The target was an antibiotic biosynthesis monooxygenase from Hyphomicrobiales.

Target sequence: MRKSTLRCRSGHGYGRCRETERAITEHSVRRSEVSQVTNIAFIRARSGRSEELGRRLLDLVVPSRQEPGCINYDVHRSDIDADLWCVYENWRSADDLAAHFDLPHMRAFVADVPELVDGDLDLRRFLMMSEPAPWRL

Starting minibinder: SAVAFVVRFAFRLFRQQFGEDPSDRKLRRARRRFKREMRRVERRARRHGHHHRHHRRRAIEELFRIFRLFIFD

This is the structural model for those sequences.
């Protein structure tokens, strides 16, 4: 089990995961409950609503990154199609991703989707098959 | 409508969490119960006229309450 740098704030800088770098056998402790998941949301703005949709998506970044299960939460806008947005997310588990959708910031956003989005949210779930890239710079 | 969107979204989340294995009897029962609850909320929202902001908000909250029961149970 690899330890990754957390993008989400946990509210404290110590008391990290009980699995330390020196715990060579930490794999055997948590093998059955944790399967990291990737969620990619493709979101098309209604005509004339792309700037507001973007602002609302950006408003989700800090609260989402503060969730304990969030590894990263990154909002993107297509550089070719100004109405197309993408959110790239990784979560410690499928249960953490499900909990994310039940939190107040997500419920508020979902309630407004019909006013902002053309069609539905296109959510696609993946497993990361490579190791995450090491941070550079 | 907003309620209809939320119902479709809730079914997407259910499928994402539990998959769609047709041979899993426990999953099929859970999905049928989930569908009944979603239809019940939709009917209530329709009776109150979806345009009233208070009733729309309550319907959405009920849909998420039902979703929580199935996802986190």
């Amino acid at each position: 089990m690899r330890k990754s740098t957390l993008r989400c704030r946990s509210g404290h800088g110590y008391g990290r995961c009980r699995e330390t770098e020196r715990a060579i056998t930490e794999h055997s402790v948590r093998r059955s409950e944790v399967s990291q998941v990737t969620n990619i949301a493709f979101i098309r703005a209604r005509s004339g609503r792309s700037e507001e949709l973007g602002r609302r998506l950006l408003d989700l970044v800090v609260p989402s990154r503060q969730e304990p299960g969030c590894i990263n939460y990154d909002v993107h806008r297509s550089d070719i199609d100004a109405d197309l947005w993408c959110v790239y997310e990784n979560w410690r588990s499928a249960d953490d991703l499900a909990a994310h959708f039940d939190l107040p910031h997500m419920r508020a956003f979902v309630a407004d989707v019909p006013e902002l989005v053309d069609g539905d949210l296109d959510l696609r779930r993946f497993l990361m098959m490579s190791e995450p890239a090491p941070w550079r710079l | 409508s907003a309620v209809a969107f939320v119902v479709r979204f809730a079914f997407r989340l259910f499928r994402q969490q539990f998959g769609e294995d047709p041979s899993d009897r426990k999953l099929r029962r859970a999905r049928r119960r989930f569908k009944r609850e979603m239809r019940r909320v939709e009917r209530r929202a329709r009776r109150h006229g979806h345009h009233h902001r208070h009733h729309r908000r309550r319907a959405i909250e009920e849909l998420f309450r039902i979703f929580r029961l199935f996802i986190f149970d």

All structures and outcomes here are computational predictions rather than measurements, and would need to be confirmed by experiment.

The first variant changed the binder's Phe9 to Leu, Gln17 to Lys and Arg68 to Gln, and it ranked lower than the starting design, which remained the reference. Phe9, on the first helix, had rested against the target's Phe101, Val110 and Leu121. Gln17 had hydrogen-bonded to target Asp95, and Arg68, on the third helix, had formed a salt bridge with target Asp102. The variant could not be placed reliably, but a smaller hydrophobic side chain and a missing charge were both plausible costs.

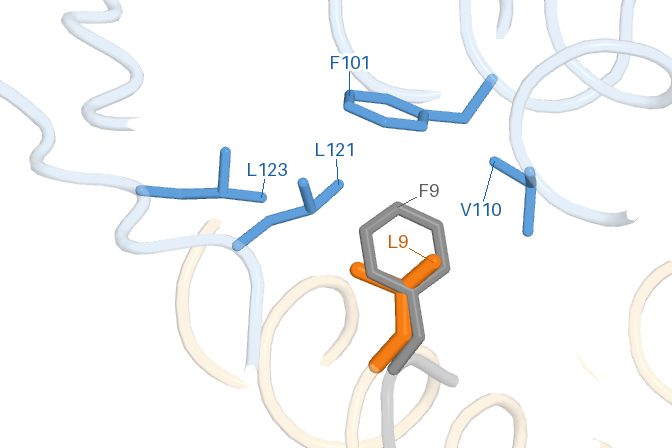
Phe9 to Leu, with the old side chain in gray, the new one in orange, and target Phe101, Val110, Leu121 and Leu123 in blue. Dashes in these pictures mark polar contacts in a single prediction; the text counts only contacts that most of the models share.

Mutating Phe5 to Gly and Leu13 to Arg sent the design far lower in the ranking. Phe5 had covered the target's Val110, Val113, Pro114 and Asp120, while Leu13 had leaned on its Phe101. No dependable pose emerged. Glycine offers no side chain to cover a greasy patch, and arginine probably put a charge in an unwelcoming spot.

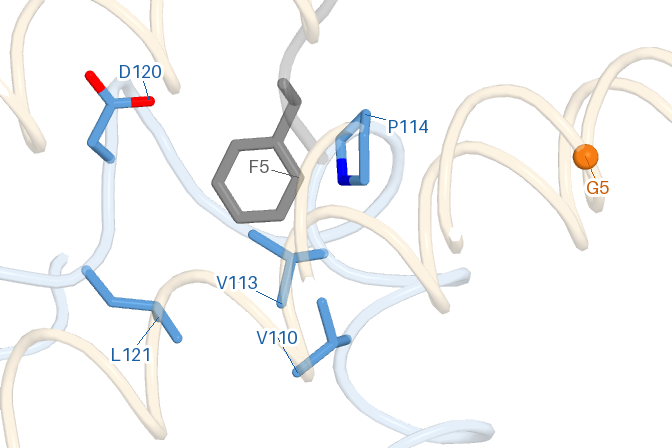
Phe5 to Gly, overlaid on the reference pose, near target Val110, Val113, Pro114 and Asp120.

With Ala2 to Tyr, Phe5 to Lys and Phe72 to Val, the variant ranked far lower. Ala2 had only grazed target Pro114, and Phe72 had lain against target Ala99. The new placement was uncertain, though losing aromatic rings at both ends of the binder likely weakened its hydrophobic packing.

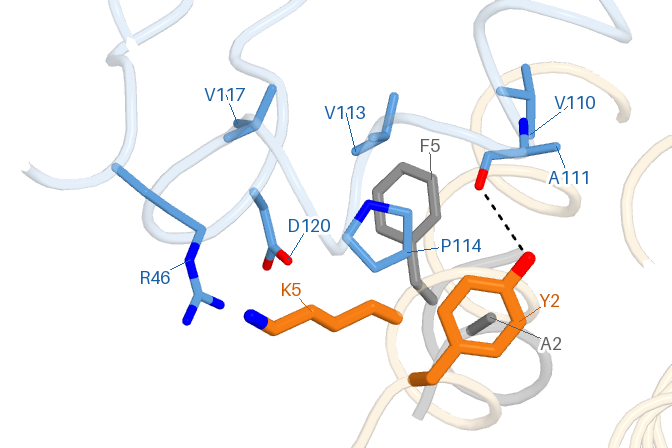
Phe5 to Lys and Ala2 to Tyr, with target residues including Val110, Val113 and Pro114.

Next came Arg8 to Phe, Phe64 to Tyr and Arg68 to Tyr, which together ranked much lower. Binder Arg8 had paired with target Asp120, just as Arg68 had with Asp102, and Phe64 had lain along target Arg107. Neutral rings cannot form those salt bridges, a possible reason why the model found no convincing arrangement.

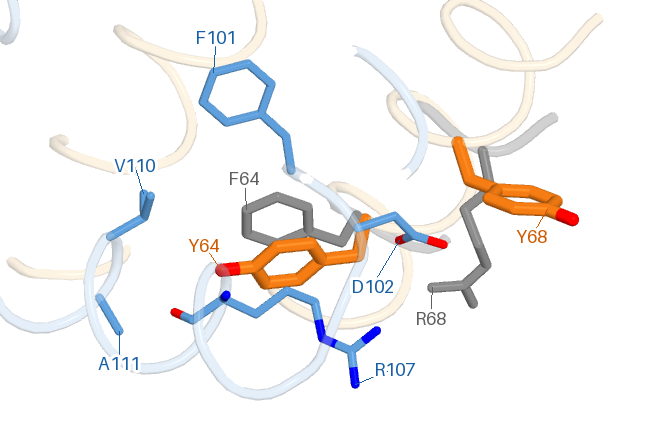
Phe64 to Tyr and Arg68 to Tyr, overlaid on the reference pose, near target Phe101, Asp102 and Arg107.

Pairing Leu13 to Tyr with Arg68 to Tyr also ranked far lower. The binding mode was unresolved. Tyrosine may have been too bulky against the target's Phe101, and its Asp102 had again lost a positive partner.

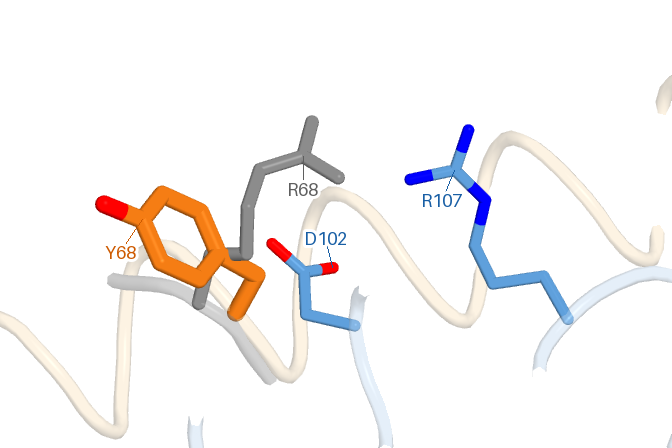
Arg68 to Tyr, overlaid on the reference pose, beside target Asp102 and Arg107.

A variant carrying Ala2 to Glu, Phe9 to Ile and Phe72 to Tyr ranked well below the reference. It had no trustworthy pose to inspect. Isoleucine may have filled the space by target Phe101 and Leu121 poorly, while the other mutations brought polar groups near target Pro114 and Ala99.

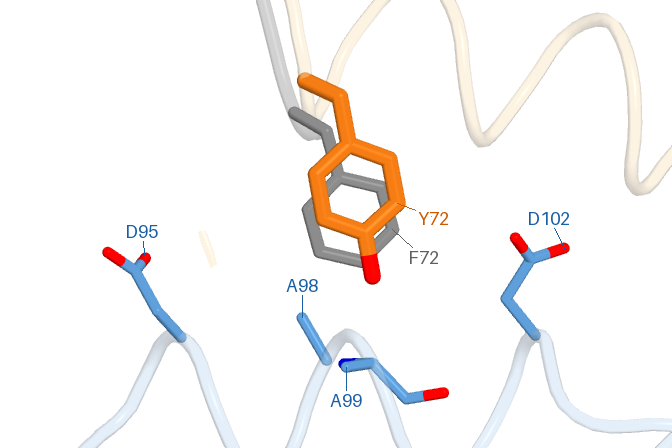
Phe72 to Tyr, with target Asp95, Ala98, Ala99 and Asp102.

Changing both Arg8 and Gln17 to Asn lowered the rank. Asparagine is short and uncharged, so it could not preserve the salt bridge to target Asp120 and might not have reached target Asp95. With the placement uncertain, neither explanation could be checked.

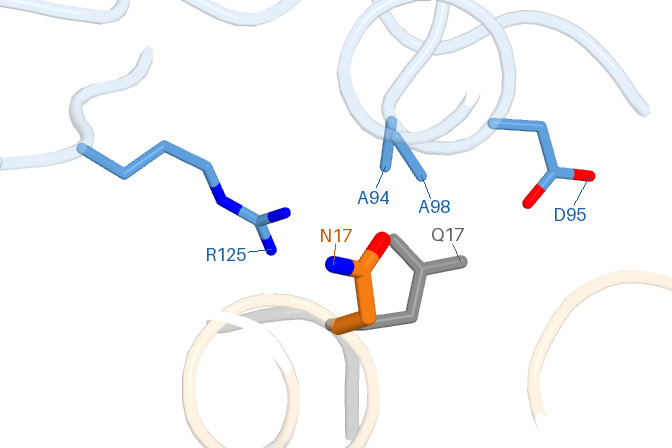
Gln17 to Asn, overlaid on the reference pose, near target Ala94, Asp95, Ala98 and Arg125.

The combination of Arg8 to Met, Gln16 to Arg and Phe64 to Leu ranked far lower. Binder Gln16 had hydrogen-bonded to target Asn39 and sat against target Arg125, with a backbone hydrogen bond there too. No clear pose was found, but arginine at 16 might have been repelled by Arg125, and methionine at 8 offered Asp120 no charge.

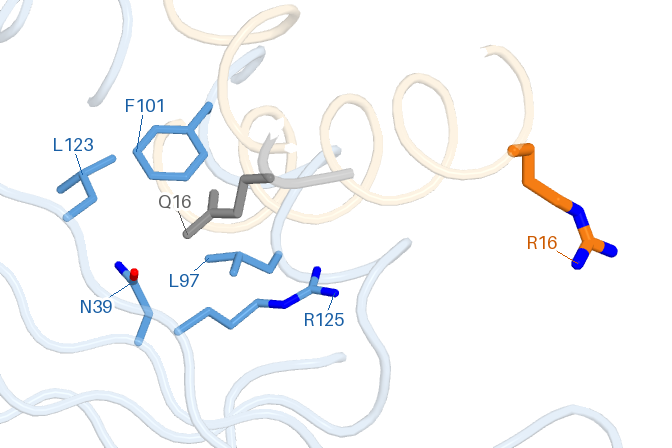
Gln16 to Arg, overlaid on the reference pose, near target Asn39, Leu123 and Arg125.

Lys26 to Tyr and Arg65 to Asp produced a variant that ranked higher and became the reference. Neither original residue had held a lasting contact with the target, and Tyr26, on the second helix, made none either. Asp65, however, formed a salt bridge with target Arg107. That charge reversal was the likelier contributor, although it was not tested alone. Binder Phe64 also gained a backbone hydrogen bond to Arg107, and Gln16 traded its bonds to target Asn39 and Arg125 for one to the backbone of Leu123.

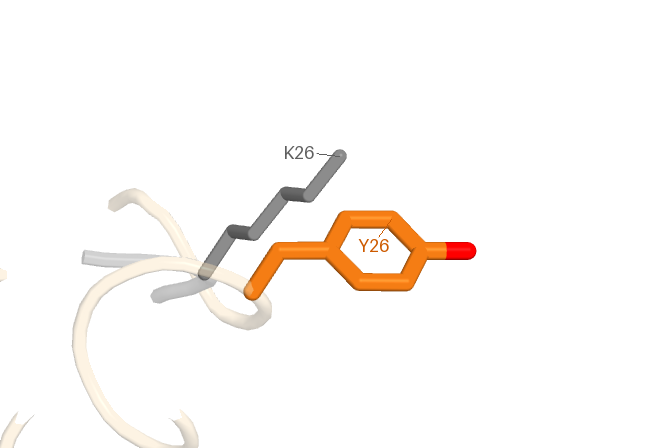
Lys26 to Tyr, with no target residue near enough to be drawn.

On this new background, His52 to Asp, Phe64 to Tyr and Ile71 to Met ranked far lower. Loop position 52 stayed clear of the target, and Met71 lost the faint contacts of Ile71 with target Lys3 and Ala98. Tyr64 still packed against target Arg107 and Val110, and hydrogen-bonded to the Phe101 backbone in place of Arg107. As the binder shifted, Gln16 returned to its earlier partners, while Phe5 left target Asp120 and Phe9 left Leu123. These exchanges did not clearly explain so large a drop.

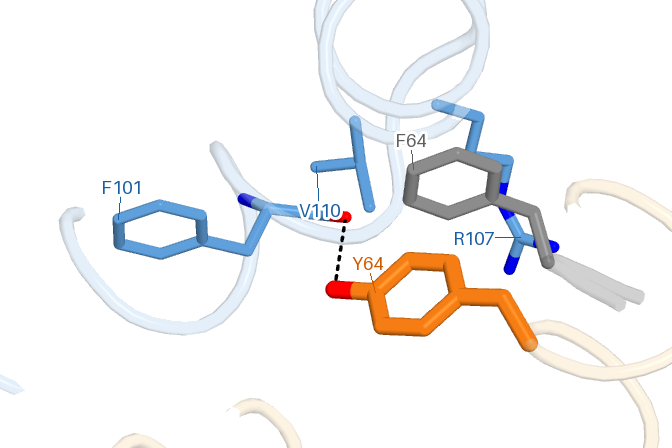
Phe64 to Tyr, with the old binder overlaid on the new pose, near target Phe101, Arg107 and Val110.

Gln16 to Leu, Phe64 to Tyr and Asp65 to Arg together ranked lower, so the reference stood. In a shifted pose, Leu16 nestled among target Asn39, Leu97, Phe101, Leu123 and Arg125, and Tyr64 again bonded to the Phe101 backbone. But Arg65 now lay against target Arg107, replacing a salt bridge with like charges, and binder Phe72 came away from Ala99. Those costs may have outweighed the new packing.

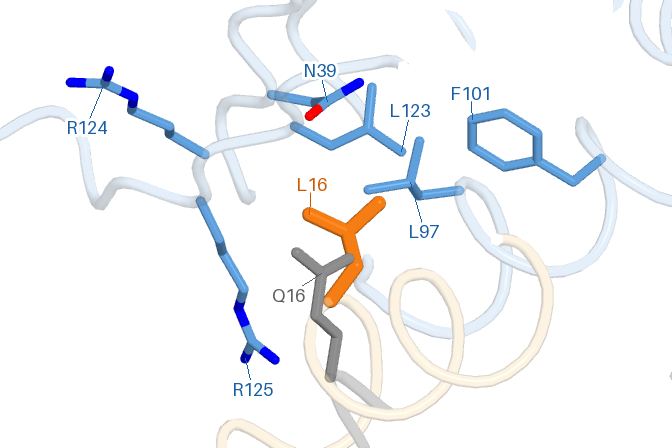
Gln16 to Leu, with target residues including Leu97, Phe101, Leu123 and Arg125.

With Arg8 to Ile, Glu61 to Pro and Arg68 to Lys, the design ranked far lower. The model could not settle on a placement. Isoleucine removed the charge facing target Asp120, and proline may have disrupted the third helix where Glu61 had brushed target Arg107. Lysine kept the charge at 68, but its own effect could not be separated out.

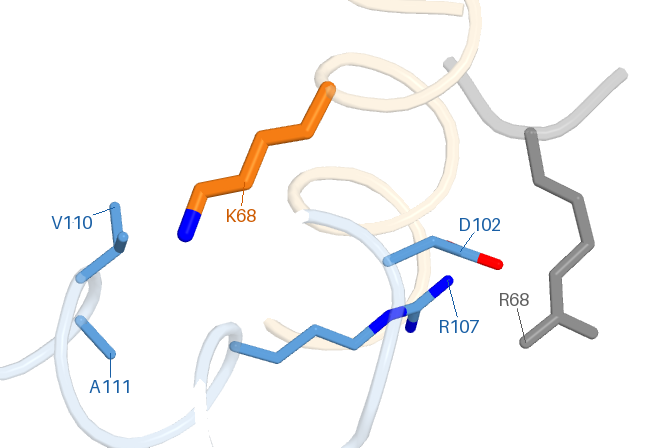
Arg68 to Lys, overlaid on the reference pose, near target Asp102 and Arg107.

Introducing Arg12 to Gln, Glu20 to Pro and Phe67 to Tyr ranked far higher, and all three were carried forward. Arg12 had only skimmed target Leu121 and Leu123, whereas Gln12 hydrogen-bonded to the backbone of both. An amide suits exposed backbone because it can both donate and accept hydrogen bonds. Phe67 had scarcely reached target Ala98, but Tyr67 bonded to that residue's backbone and packed against Phe101 and Asp102. Position 20, in a loop, stayed out of contact. The pose moved, and binder Gln16 regained target Asn39. The new bonds to backbone plausibly drove the gain, though no mutation was isolated.

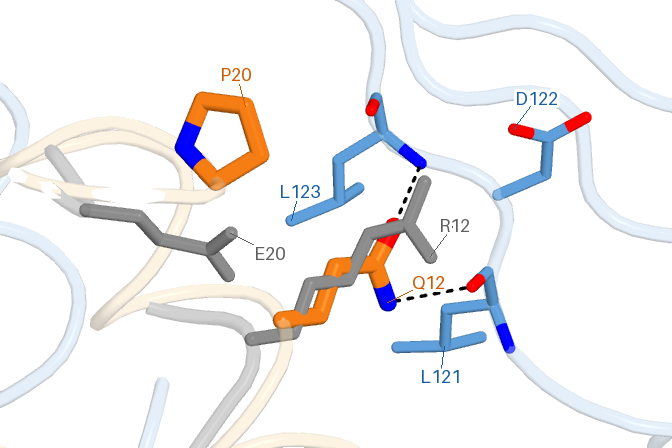
Arg12 to Gln and Glu20 to Pro, with target Leu121, Asp122 and Leu123.

Against that reference, Leu13 to Val, Phe64 to Lys and Arg68 to Glu ranked much lower. No reliable complex was predicted. Lys64 would have faced the target's positive Arg107, and Glu68 its negative Asp102, so repulsion was a reasonable suspect. Valine, which favors helices less than leucine does, may have added to the cost.

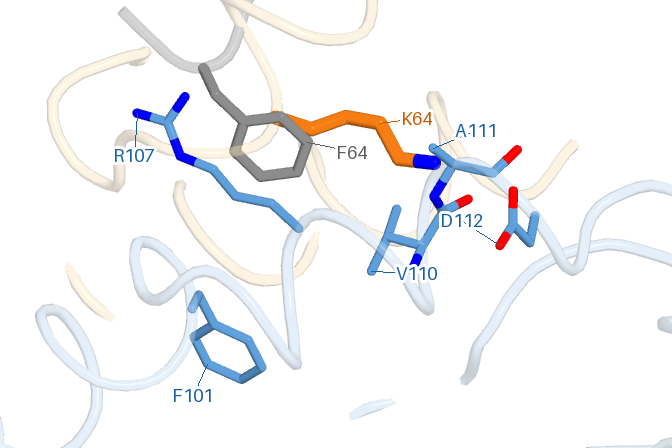
Phe64 to Lys, overlaid on the reference pose, near target Phe101, Arg107 and Val110.

Phe5 to Ser with Phe18 to Tyr likewise ranked far lower. Phe5 had spanned target Val110, Val113, Pro114 and Leu121, of which serine kept only Pro114. The binder moved, Asp65 lost its salt bridge, and Tyr18 met target Ile24 and His27, where Phe18 had had no steady partner. Those contacts apparently did not make up for the lost ring, consistent with the glycine and lysine variants at position 5.

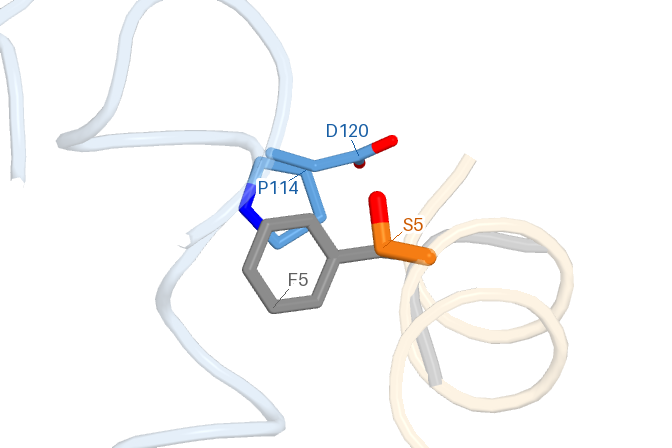
Phe5 to Ser, with the old binder overlaid on the new pose, near target Pro114 and Asp120.

The variant with Leu13 to Ala, Gln16 to Val and Phe64 to Tyr ranked higher and took over as the reference. Ala13 still touched target Phe101. Val16 gave up the hydrogen bond to target Asn39, but packed against Leu123 and Arg125 and kept the backbone bond to the latter. Tyr64 retained target Arg107 but not Val110. The pose shifted, with binder Arg15 bonding to the Leu123 backbone and Gln17 reaching target Ala94 and Arg125, while the Asp65 salt bridge disappeared. Smaller side chains may have let the first helix settle against the target strand. Tyr64 had also appeared in lower-ranking variants, so its contribution remained unclear.

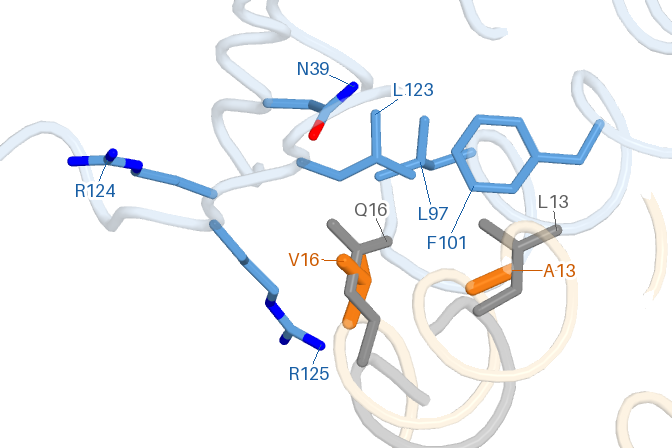
Gln16 to Val and Leu13 to Ala, with target residues including Phe101, Leu123 and Arg125.

That design was the best overall, ranking far higher than the start with a confidently predicted interface. It carried Gln12, Ala13, Val16, Pro20, Tyr26, Tyr64, Asp65 and Tyr67.

Final sequence: SAVAFVVRFAFQAFRVQFGPDPSDRYLRRARRRFKREMRRVERRARRHGHHHRHHRRRAIEELYDIYRLFIFD

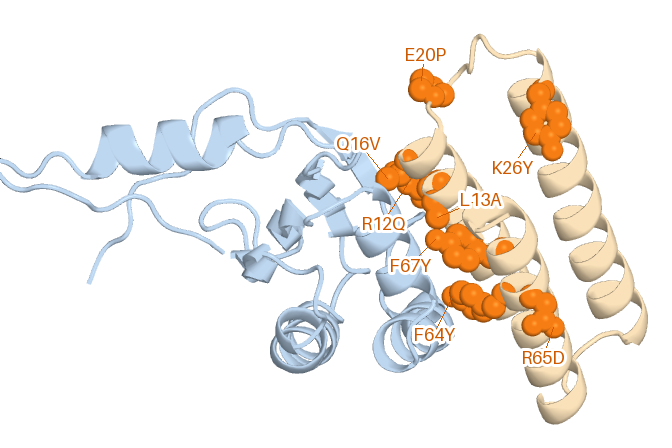
The final complex, with the target in pale blue, the binder in pale orange, and side chains that differ from the start as orange spheres.

Because mutations always came in groups, the lessons remained inferences. The predictions favored phenylalanine at binder positions 5 and 9, over the hydrophobic surface formed by target Phe101, Val110, Val113, Pro114 and Leu121, with Phe72 against target Ala98 and Ala99. They favored arginines at 8 and 68 opposite target Asp120 and Asp102, and glutamine at 17 for Asp95. Exposed target backbone was well served by binder Gln12 and Arg15 along the stretch from Leu121 to Leu123, and by Tyr67 at Ala98. Compact nonpolar residues, Ala13 and Val16, suited the space beside target Phe101 and Leu123, and an aromatic ring at 64 suited Arg107. Aspartate at 65 could also pair with that arginine, although the final pose did without it.

The predictions argued against small or charged residues at binder position 5, smaller side chains at 9, long charged or aromatic ones at 13, and proline inside the third helix. They also disfavored neutralizing either arginine at 8 or 68, and placing like charges opposite the target's Asp102, Arg107 or Arg125.